Designing a minibinder against a xylose isomerase-like TIM barrel protein

Target sequence: MLQDSHRVEELILAVDHPNYGWLIDMGNFLCADEPALHALPIAVPYAVHVHAKDFLYRPVWIDNPGQGWFKSRNGSYLRGTIAGHGDVPIAWCVDLLKKNGYQGWLSYEFEGMEECLPAIEAAYRFLRPLADD

Starting binder sequence: DDVKFDLSKIKSATIHLPVNKNDPDDYDELNLTREVKDKDGKDVRYWFSAFKDEDGKWRIAAFYRDDKDVKEYPVLDFN

Predicted starting complex, target first:
């Protein structure tokens, strides 16, 4: 989970190692209640691997959705889901990475409650065009 | 110990896509896990990876079990 984008940047610079870089996880911005708009521009120059996770987000003032949901840093509710079905702006994040010259892997791990194979097929259909040049 | 794969029972799946396809050795990759009980009732985890070949079909490239040899499987059909 990414707690503070500036803190991670400080760690990378302090190590000063060419193979060390930031693993960007698009979903972890929601887990830390940090909007991707603020975190991604800081992280992109250091990206060596990118994970795409998607979450459904429910604000803290609604009824607890129950089993399968966990809490963000500020107590909002999150549940993993199919890439493209949740509230993480994956397409925007991928576009930003590509515009900044990212060459690397885009990895997606399905963590939702849906049946795994149909979910991964749907996620693949959503993600594959985004990875094209 | 014959183990049949039923893809409907996959427990986790991860997709790996290369962004910027300048390297001809970089293929779309799929990693899957399944947990089953063997004939002795013992939990066994299978990991396998597949890549999408030049014909657009998924082919299993590797298969891993706790202490067993790698075995190739048929092409996965996601399309």
């Amino acid at each position: 989970m990414l707690q503070d984008s500036h803190r991670v940047e400080e760690l990378i610079l302090a190590v000063d190692h060419p193979n060390y870089g930031w693993l960007i996880d698009m979903g972890n911005f929601l887990c830390a209640d940090e909007p991707a708009l603020h975190a991604l521009p800081i992280a992109v120059p250091y990206a060596v691997h990118v994970h795409a996770k998607d979450f459904l987000y429910r604000p803290v003032w609604i009824d607890n959705p129950g089993q399968g949901w966990f809490k963000s840093r500020n107590g909002s509710y999150l549940r993993g889901t199919i890439a493209g079905h949740g509230d993480v702006p994956i397409a925007w994040c991928v576009d930003l990475l590509k515009k900044n010259g990212y060459q690397g892997w885009l990895s997606y791990e399905f963590e939702g409650m849906e049946e795994c194979l149909p979910a991964i097929e749907a996620a693949y259909r959503f993600l594959r065009p985004l990875a094209d040049d | 110990d014959d183990v049949k794969f039923d893809l409907s029972k996959i427990k986790s799946a991860t997709i790996h896509l290369p962004v910027n396809k300048n390297d001809p050795d970089d293929y779309d990759e799929l990693n899957l896990t399944r947990e089953v009980k063997d004939k002795d009732g013992k939990d066994v985890r299978y990991w396998f990876s597949a890549f999408k070949d030049e014909d657009g079909k998924w082919r299993i490239a590797a298969f891993y079990r706790d202490d067993k040899d790698v075995k190739e499987y048929p092409v996965l059909d996601f399309n």

The target is a xylose isomerase-like TIM barrel domain-containing protein from a Lentisphaerota bacterium, and the binder has 79 residues. The site comprises a target strand, Trp105 to Glu109, its flanking loops, and a helical face running from Cys116 to Ala131. The binder's first strand pairs with the target strand through backbone hydrogen bonds, while several of its side chains rest against the helix.

All structures and binding effects described here are predictions, and none has been measured. Each mutant is built from, and compared with, the baseline, meaning the best design so far. Mutations always refer to the binder.

(1) K9N is favored by the calculation. This loop position makes no steady contact with the target as either lysine or asparagine, so the contacts do not explain the gain. The mutant becomes the baseline.

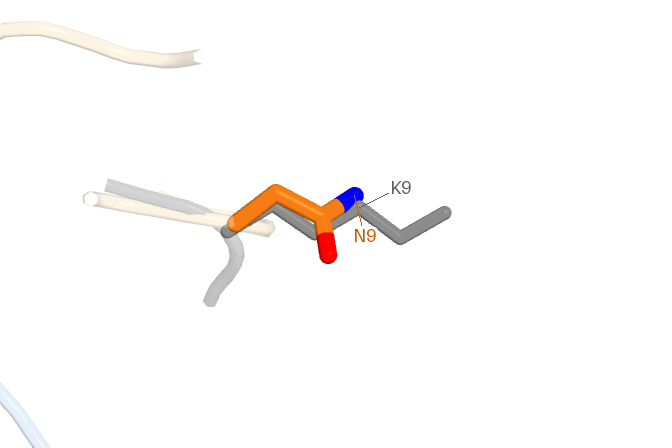
The K9N site, with no target residue near enough to draw; close-ups show old side chains in gray, new ones in orange and target residues in blue. Dashes in these pictures mark polar contacts in a single prediction; the text goes by what most predictions agree on, which may be fewer bonds.

(2) The combination L7W, T14H and L30W is disfavored. Binder positions 7 and 14 keep their respective target partners, Leu117 and Glu109. On the second strand, Leu30 only grazes target Ile120, whereas Trp30 lies against Ile120, Glu121 and Tyr124. Binder Lys52 also loses its hydrogen bond to Tyr124. The bulky ring may disturb that neighborhood, though no single mutation can be blamed.

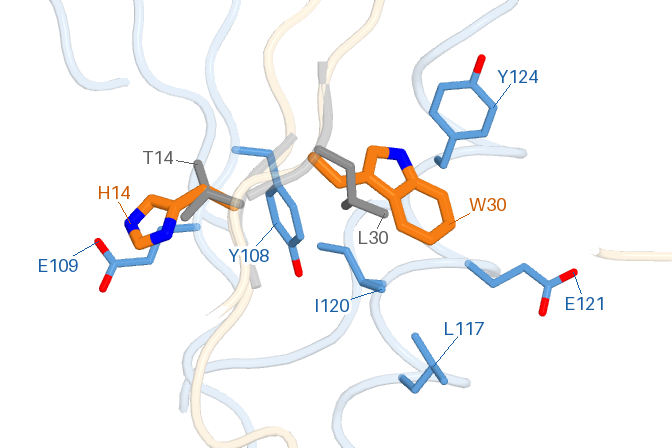
T14H and L30W with target Tyr108, Glu109, Leu117, Ile120, Glu121 and Tyr124.

(3) S12K leaves the prediction about the same. On the first strand, a serine that brushes target Cys116 becomes a lysine that forms a salt bridge with Glu109. An exposed ion pair may gain little over interacting with water. The baseline stays.

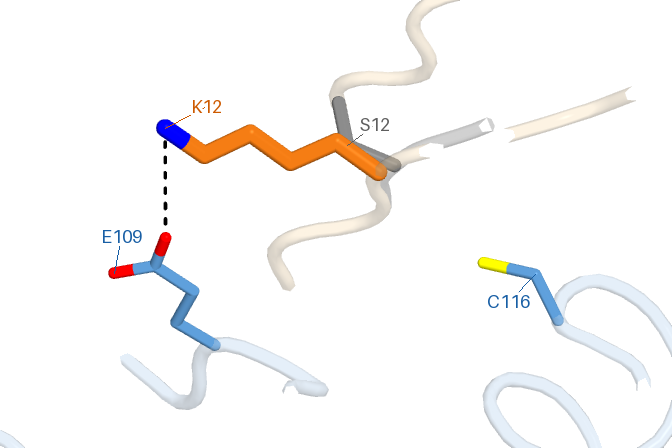
S12K with target Glu109 and Cys116.

(4) The calculation strongly disfavors K11L, A13K and I15N together, and finds no reliable binding pose. In the baseline, Lys11 hardly reaches the target, but Ala13 and Ile15 pair with the backbone of target Phe110 and Tyr108, and both touch Ile120. Placing a charge and a polar amide against this hydrophobic surface is a plausible cause.

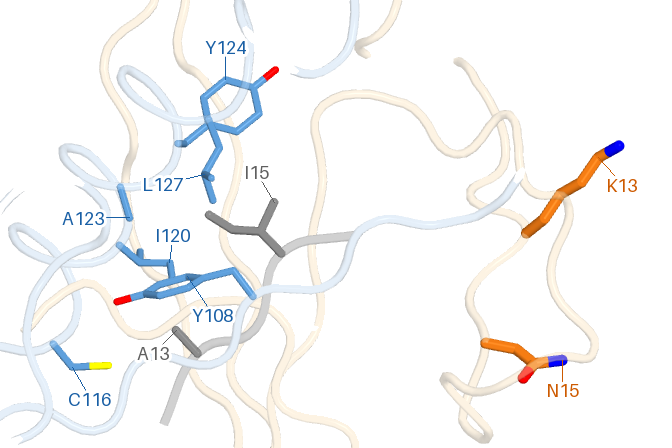
I15N and A13K, overlaid on the baseline pose, with target Tyr108, Cys116, Ile120, Ala123, Tyr124 and Leu127.

(5) The mutant with L17D, P18G and N20F is also strongly disfavored, and its placement is uncertain. Binder Leu17 normally nestles among target Tyr124, Leu127, Arg128 and Ala131, while Pro18 lies on Trp105 and Asn20 on Gln103. Aspartate would be costly to bury and glycine could loosen the strand, but these effects are not separated.

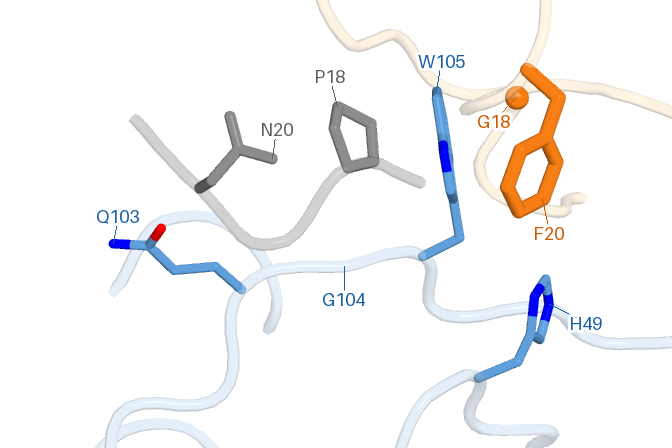
N20F and P18G, overlaid on the baseline pose, with target His49, Gln103, Gly104 and Trp105.

(6) With N20S, the calculation shows no real preference. The loop residue exchanges its contact with target Gln103 for a backbone hydrogen bond to Ala131 and a hydrogen bond to Asp133, and binder Val19 reaches Leu106. The new contacts appear only to balance the old, and the mutation is not kept.

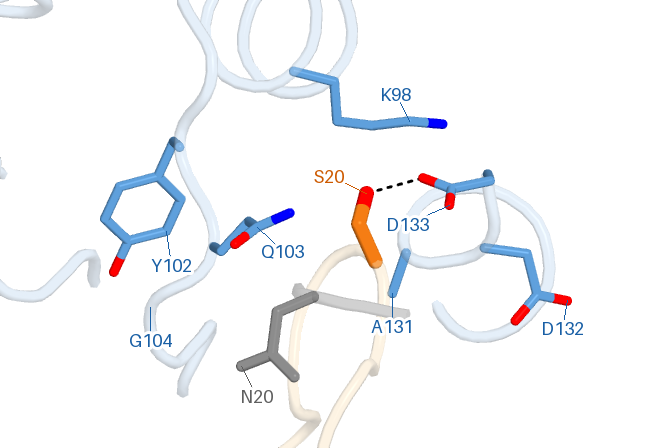
N20S with target Lys98, Tyr102, Gln103, Gly104, Ala131, Asp132 and Asp133.

(7) H16Y, L17F and K21R are jointly neutral. Tyr16 still covers target Trp105 and Ser107 but lacks the histidine's hydrogen bond to Ser107. Phe17 keeps the leucine's partners and adds packing against Leu106. Arg21 reaches Gln103 and Trp105, while binder Ile15 slips off Ala123. Phenylalanine thus seems acceptable at 17, at least in this company. The baseline is unchanged.

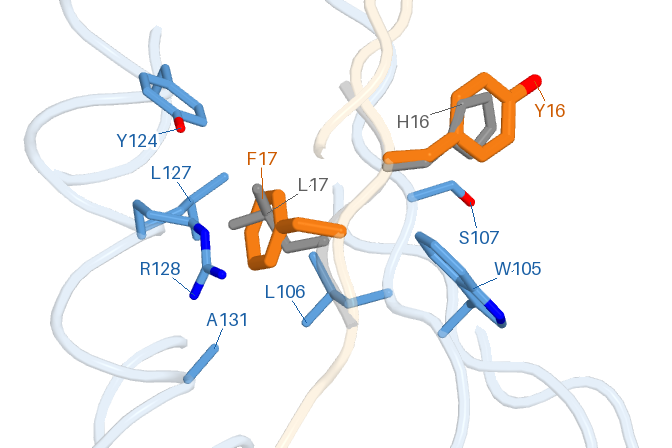
L17F and H16Y with target Trp105, Leu106, Ser107, Tyr124, Leu127, Arg128 and Ala131.

(8) L17R alone is strongly disfavored by the calculation, which yields no dependable pose. The leucine fills a largely nonpolar pocket on the target helix. Arginine would probably have to bury its charge there, close to the like charge of target Arg128.

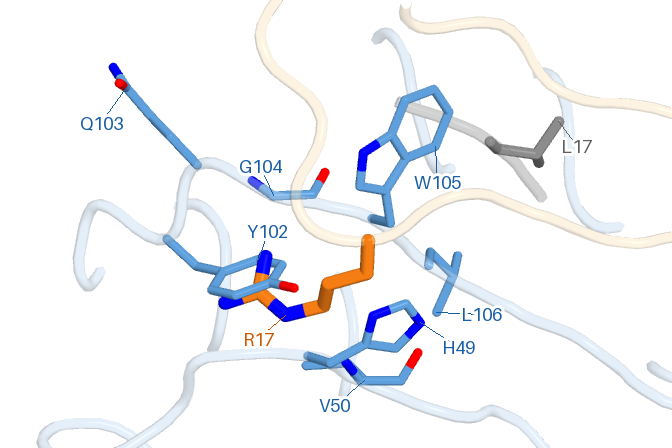
L17R, overlaid on the baseline pose, with target His49, Val50, Tyr102, Gln103, Gly104, Trp105 and Leu106.

(9) N22L makes little difference and is set aside. Both side chains merely skim target Gln103, although binder Asn20 gains a backbone hydrogen bond with that residue. This loop position seems to offer leucine little surface to bury.

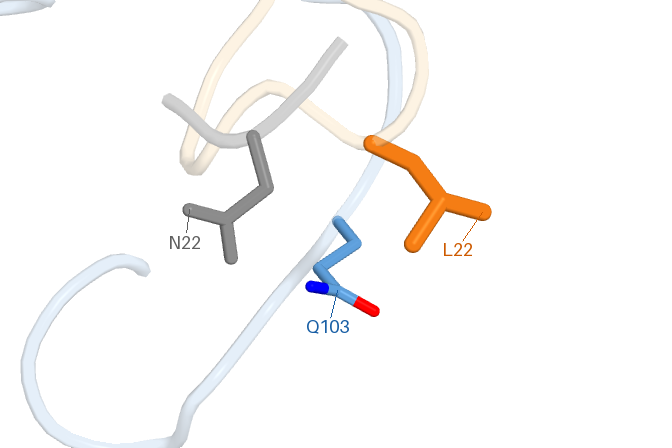
N22L with target Gln103, the previous binder overlaid on the new pose.

(10) I10V, T14A and N22K together are neither favored nor disfavored. Val10 touches target Leu117 as well as Cys116, Ala14 retains the threonine's contact with Glu109, and Lys22 settles against Gln103. Binder Asn20 adds hydrogen bonds with Lys98 and Asp133. These positions appear tolerant, but the baseline stands.

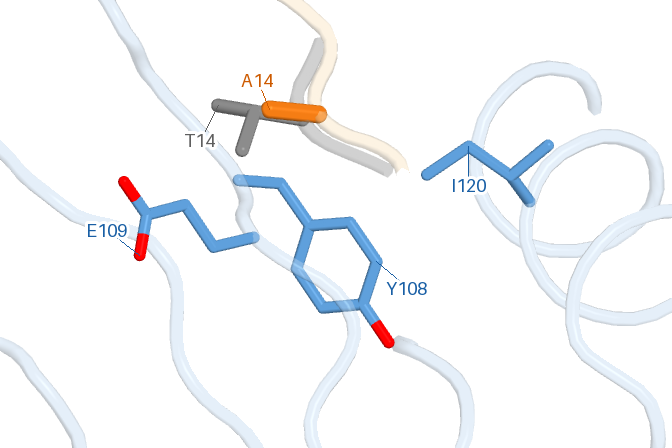
T14A with target Tyr108, Glu109 and Ile120.

(11) A13P, I15A and D26P are strongly disfavored as a set, leaving no trustworthy pose. Proline has no amide hydrogen, so at 13 it could break the pairing with target Phe110. Alanine at 15 would remove most of the side chain lying against the helix, and Pro26 replaces a loop residue that contacts target Trp105. Any of these could contribute.

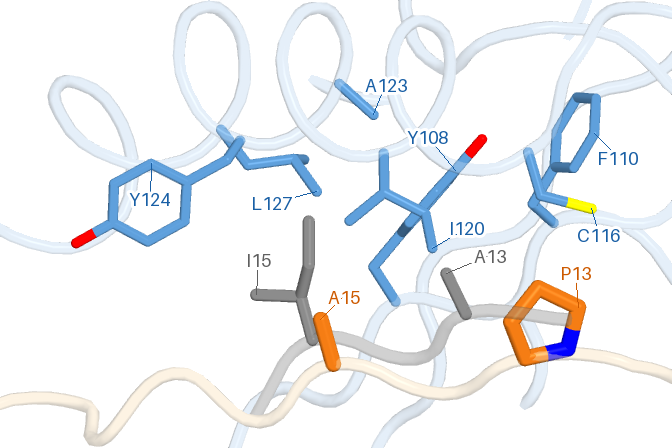
I15A and A13P with target Tyr108, Phe110, Cys116, Ile120, Ala123, Tyr124 and Leu127.

(12) For I10W, V19Y and D28Y, the calculation is again strongly unfavorable and cannot place the binder with confidence. In the baseline, Ile10 touches target Cys116, and Val19 sits against Lys98 and Tyr102. Asp28 hydrogen-bonds to target Tyr124 and forms a salt bridge with Arg128. The larger rings may crowd the interface, and Tyr28 gives up the charge that pairs with Arg128.

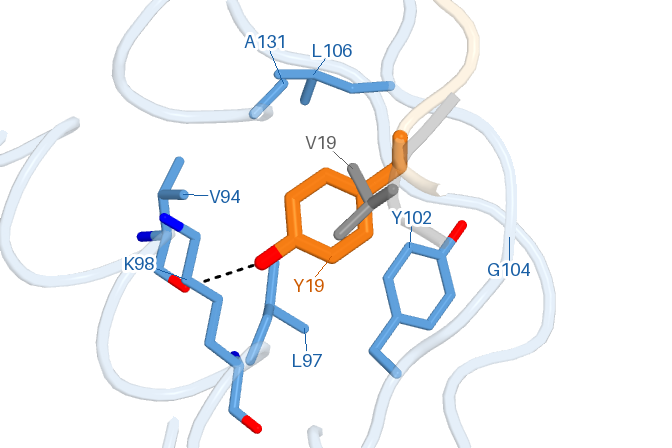
V19Y with target Val94, Leu97, Lys98, Tyr102, Gly104, Leu106 and Ala131.

(13) L17W is strongly disfavored, with no convincing pose. Tryptophan is hydrophobic, so polarity is an unlikely explanation. Given that phenylalanine is accommodated in mutant 7, the double ring probably exceeds the space between the target's strand and helix.

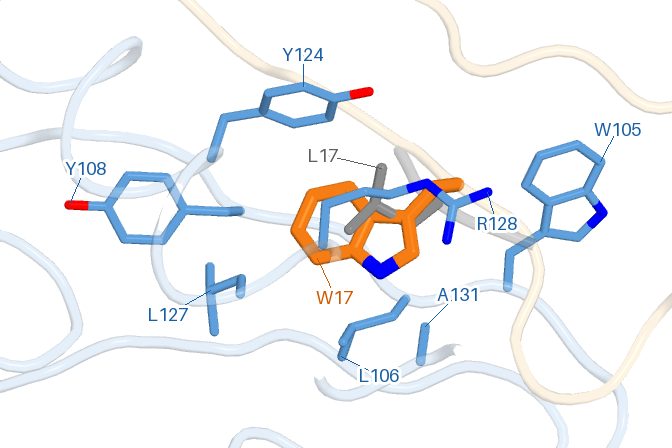
L17W with target Trp105, Leu106, Tyr108, Tyr124, Leu127, Arg128 and Ala131.

(14) The calculation favors S12K, T14A and N20R together. Lys12 only brushes target Cys116 here, and Ala14 stays against Glu109. Where Asn20 simply touches Gln103, Arg20 also lies along Lys98, hydrogen-bonds to the backbone of Gly101 and Tyr102, and forms a salt bridge with Asp133. Backbone hydrogen bonds link it to Gln103 and Ala131 as well. Since S12K and T14A appear earlier in neutral mutants, arginine is the likeliest contributor, though it is not added alone. All three mutations enter the baseline.

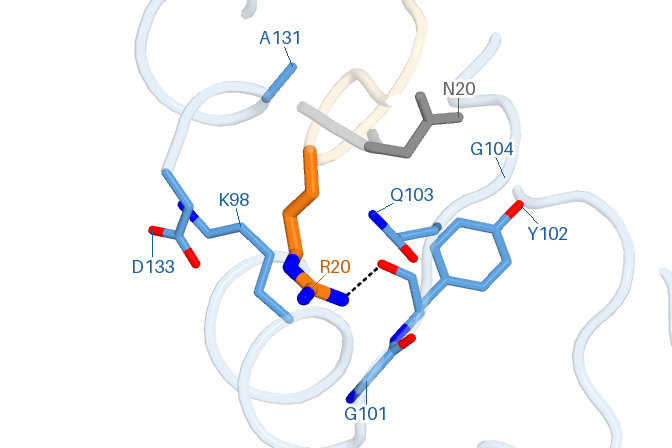
N20R with target Lys98, Gly101, Tyr102, Gln103, Gly104, Ala131 and Asp133.

(15) A13L, I15V and L30I are strongly disfavored in combination, although the strand pairing survives. Leu13 adds a contact with target Cys116. The shorter Val15 gains Tyr108 but loses Ala123 and Tyr124, and Ile30 draws back from Ile120. Binder Ile10 also loses Cys116 and Leu117. More bulk at 13 with less at 15 may spoil the fit along the helix.

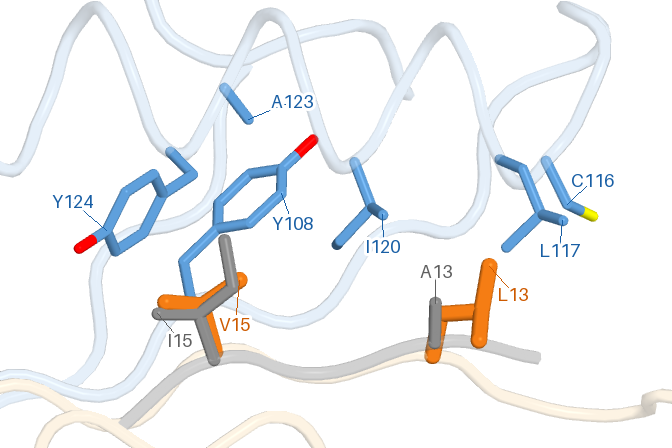
I15V and A13L with target Tyr108, Cys116, Leu117, Ile120, Ala123 and Tyr124.

(16) Combining A13L, I15Y and F78V is strongly disfavored too, and no clear pose emerges. Loop residue Phe78 scarcely touches target Glu121 in the baseline, so suspicion falls more on the strand, where two enlarged side chains would compete for room near target Ile120. Their separate effects remain unknown.

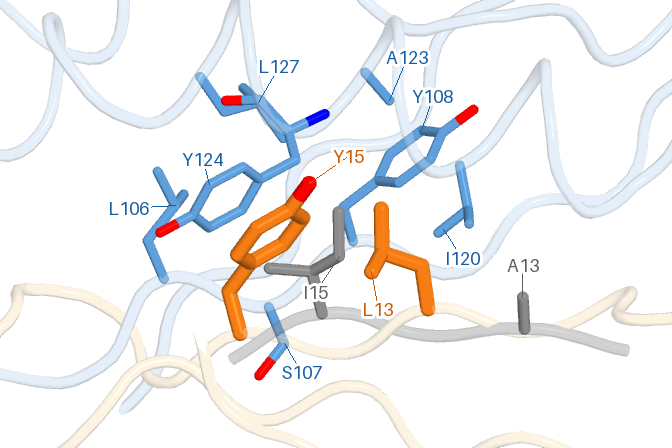
I15Y and A13L, overlaid on the baseline pose, with target Leu106, Ser107, Tyr108, Ile120, Ala123, Tyr124 and Leu127.

(17) A13G has essentially no effect on the prediction. Glycine keeps the backbone hydrogen bond with target Phe110, while it and binder Leu30 both lose contact with Ile120. The backbone seems to matter more here than the methyl group. Alanine is retained.

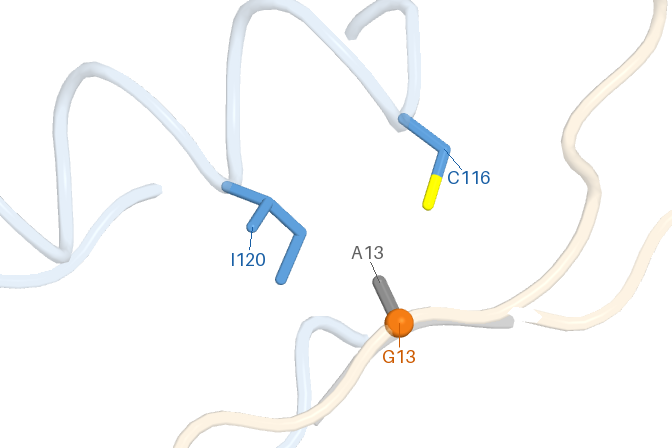
A13G with target Cys116 and Ile120.

(18) R20I is disfavored by the calculation. Isoleucine touches only target Gln103, giving up the arginine's hydrogen bonds and its salt bridge with Asp133. This single mutation supports the view that a long, positively charged donor suits the site. Arg20 stays.

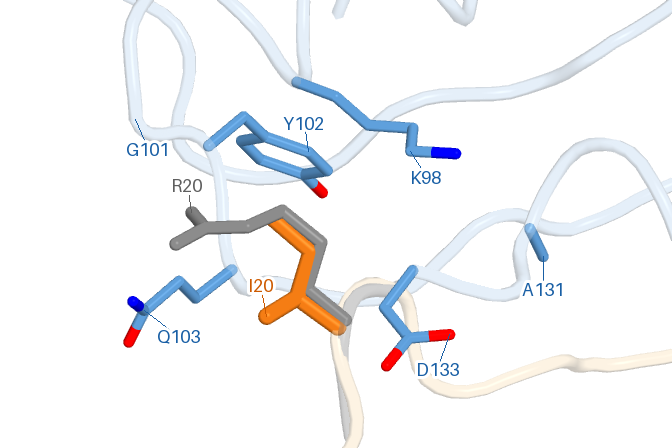
R20I with target Lys98, Gly101, Tyr102, Gln103, Ala131 and Asp133.

(19) N31H, V36A and F63H are favored as a group. Positions 31 and 36 lie on the binder's second strand and 63 on its fourth, and none contacts the target steadily before or after. Elsewhere, binder Phe78 gains packing against target Ile120, Glu121 and Tyr124, while Leu32 leaves Leu117. A small rearrangement of the binder could account for the gain, but no mutation can be credited individually. The mutant becomes the baseline.

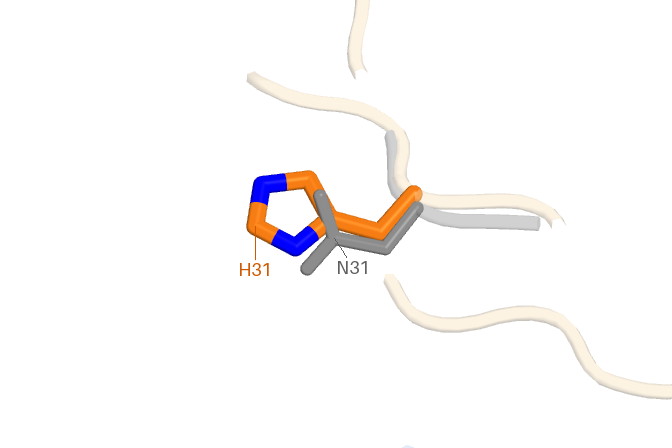
The N31H site, with no target residue near enough to draw.

Mutant 19 is the best design overall, carrying K9N, S12K, T14A, N20R, N31H, V36A and F63H. The calculation strongly favors it over the starting binder and models its interface with confidence.

Final binder sequence: DDVKFDLSNIKKAAIHLPVRKNDPDDYDELHLTREAKDKDGKDVRYWFSAFKDEDGKWRIAAHYRDDKDVKEYPVLDFN

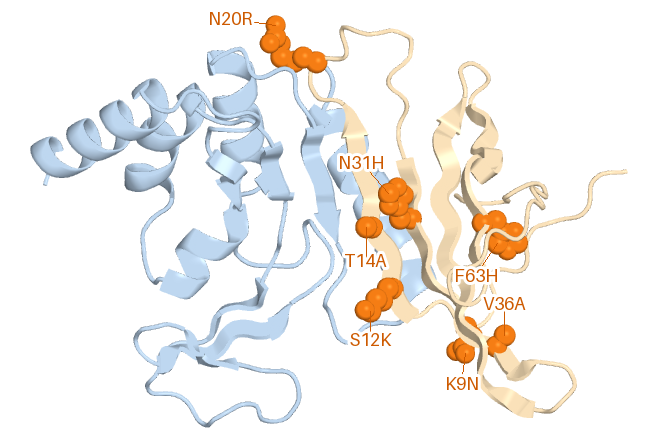
The final complex, with the target in pale blue, the binder in pale orange and side chains that differ from the start as orange spheres.

For this target, the predictions favor a binder strand whose residues 13, 15 and 17 pair with the backbone of target Phe110, Tyr108 and Leu106, continued by Val19 against Gly104. Position 13 suits a small residue, alanine or glycine. Position 15 fares best as isoleucine, although every replacement comes with other mutations. Position 17 needs a medium-sized hydrophobic side chain, leucine or perhaps phenylalanine. At 20, arginine is preferred, reaching both the target's loop backbone and Asp133. The best model also keeps binder Asp28 paired with target Arg128, and binder Lys52, Trp58 and Phe78 around Tyr124.

The predictions argue against charge or tryptophan at 17 and isoleucine at 20, and less directly against bulk or proline at 13 and large rings at 19, 28 and 30. Extra contacts at the rim of the interface often bring no predicted benefit.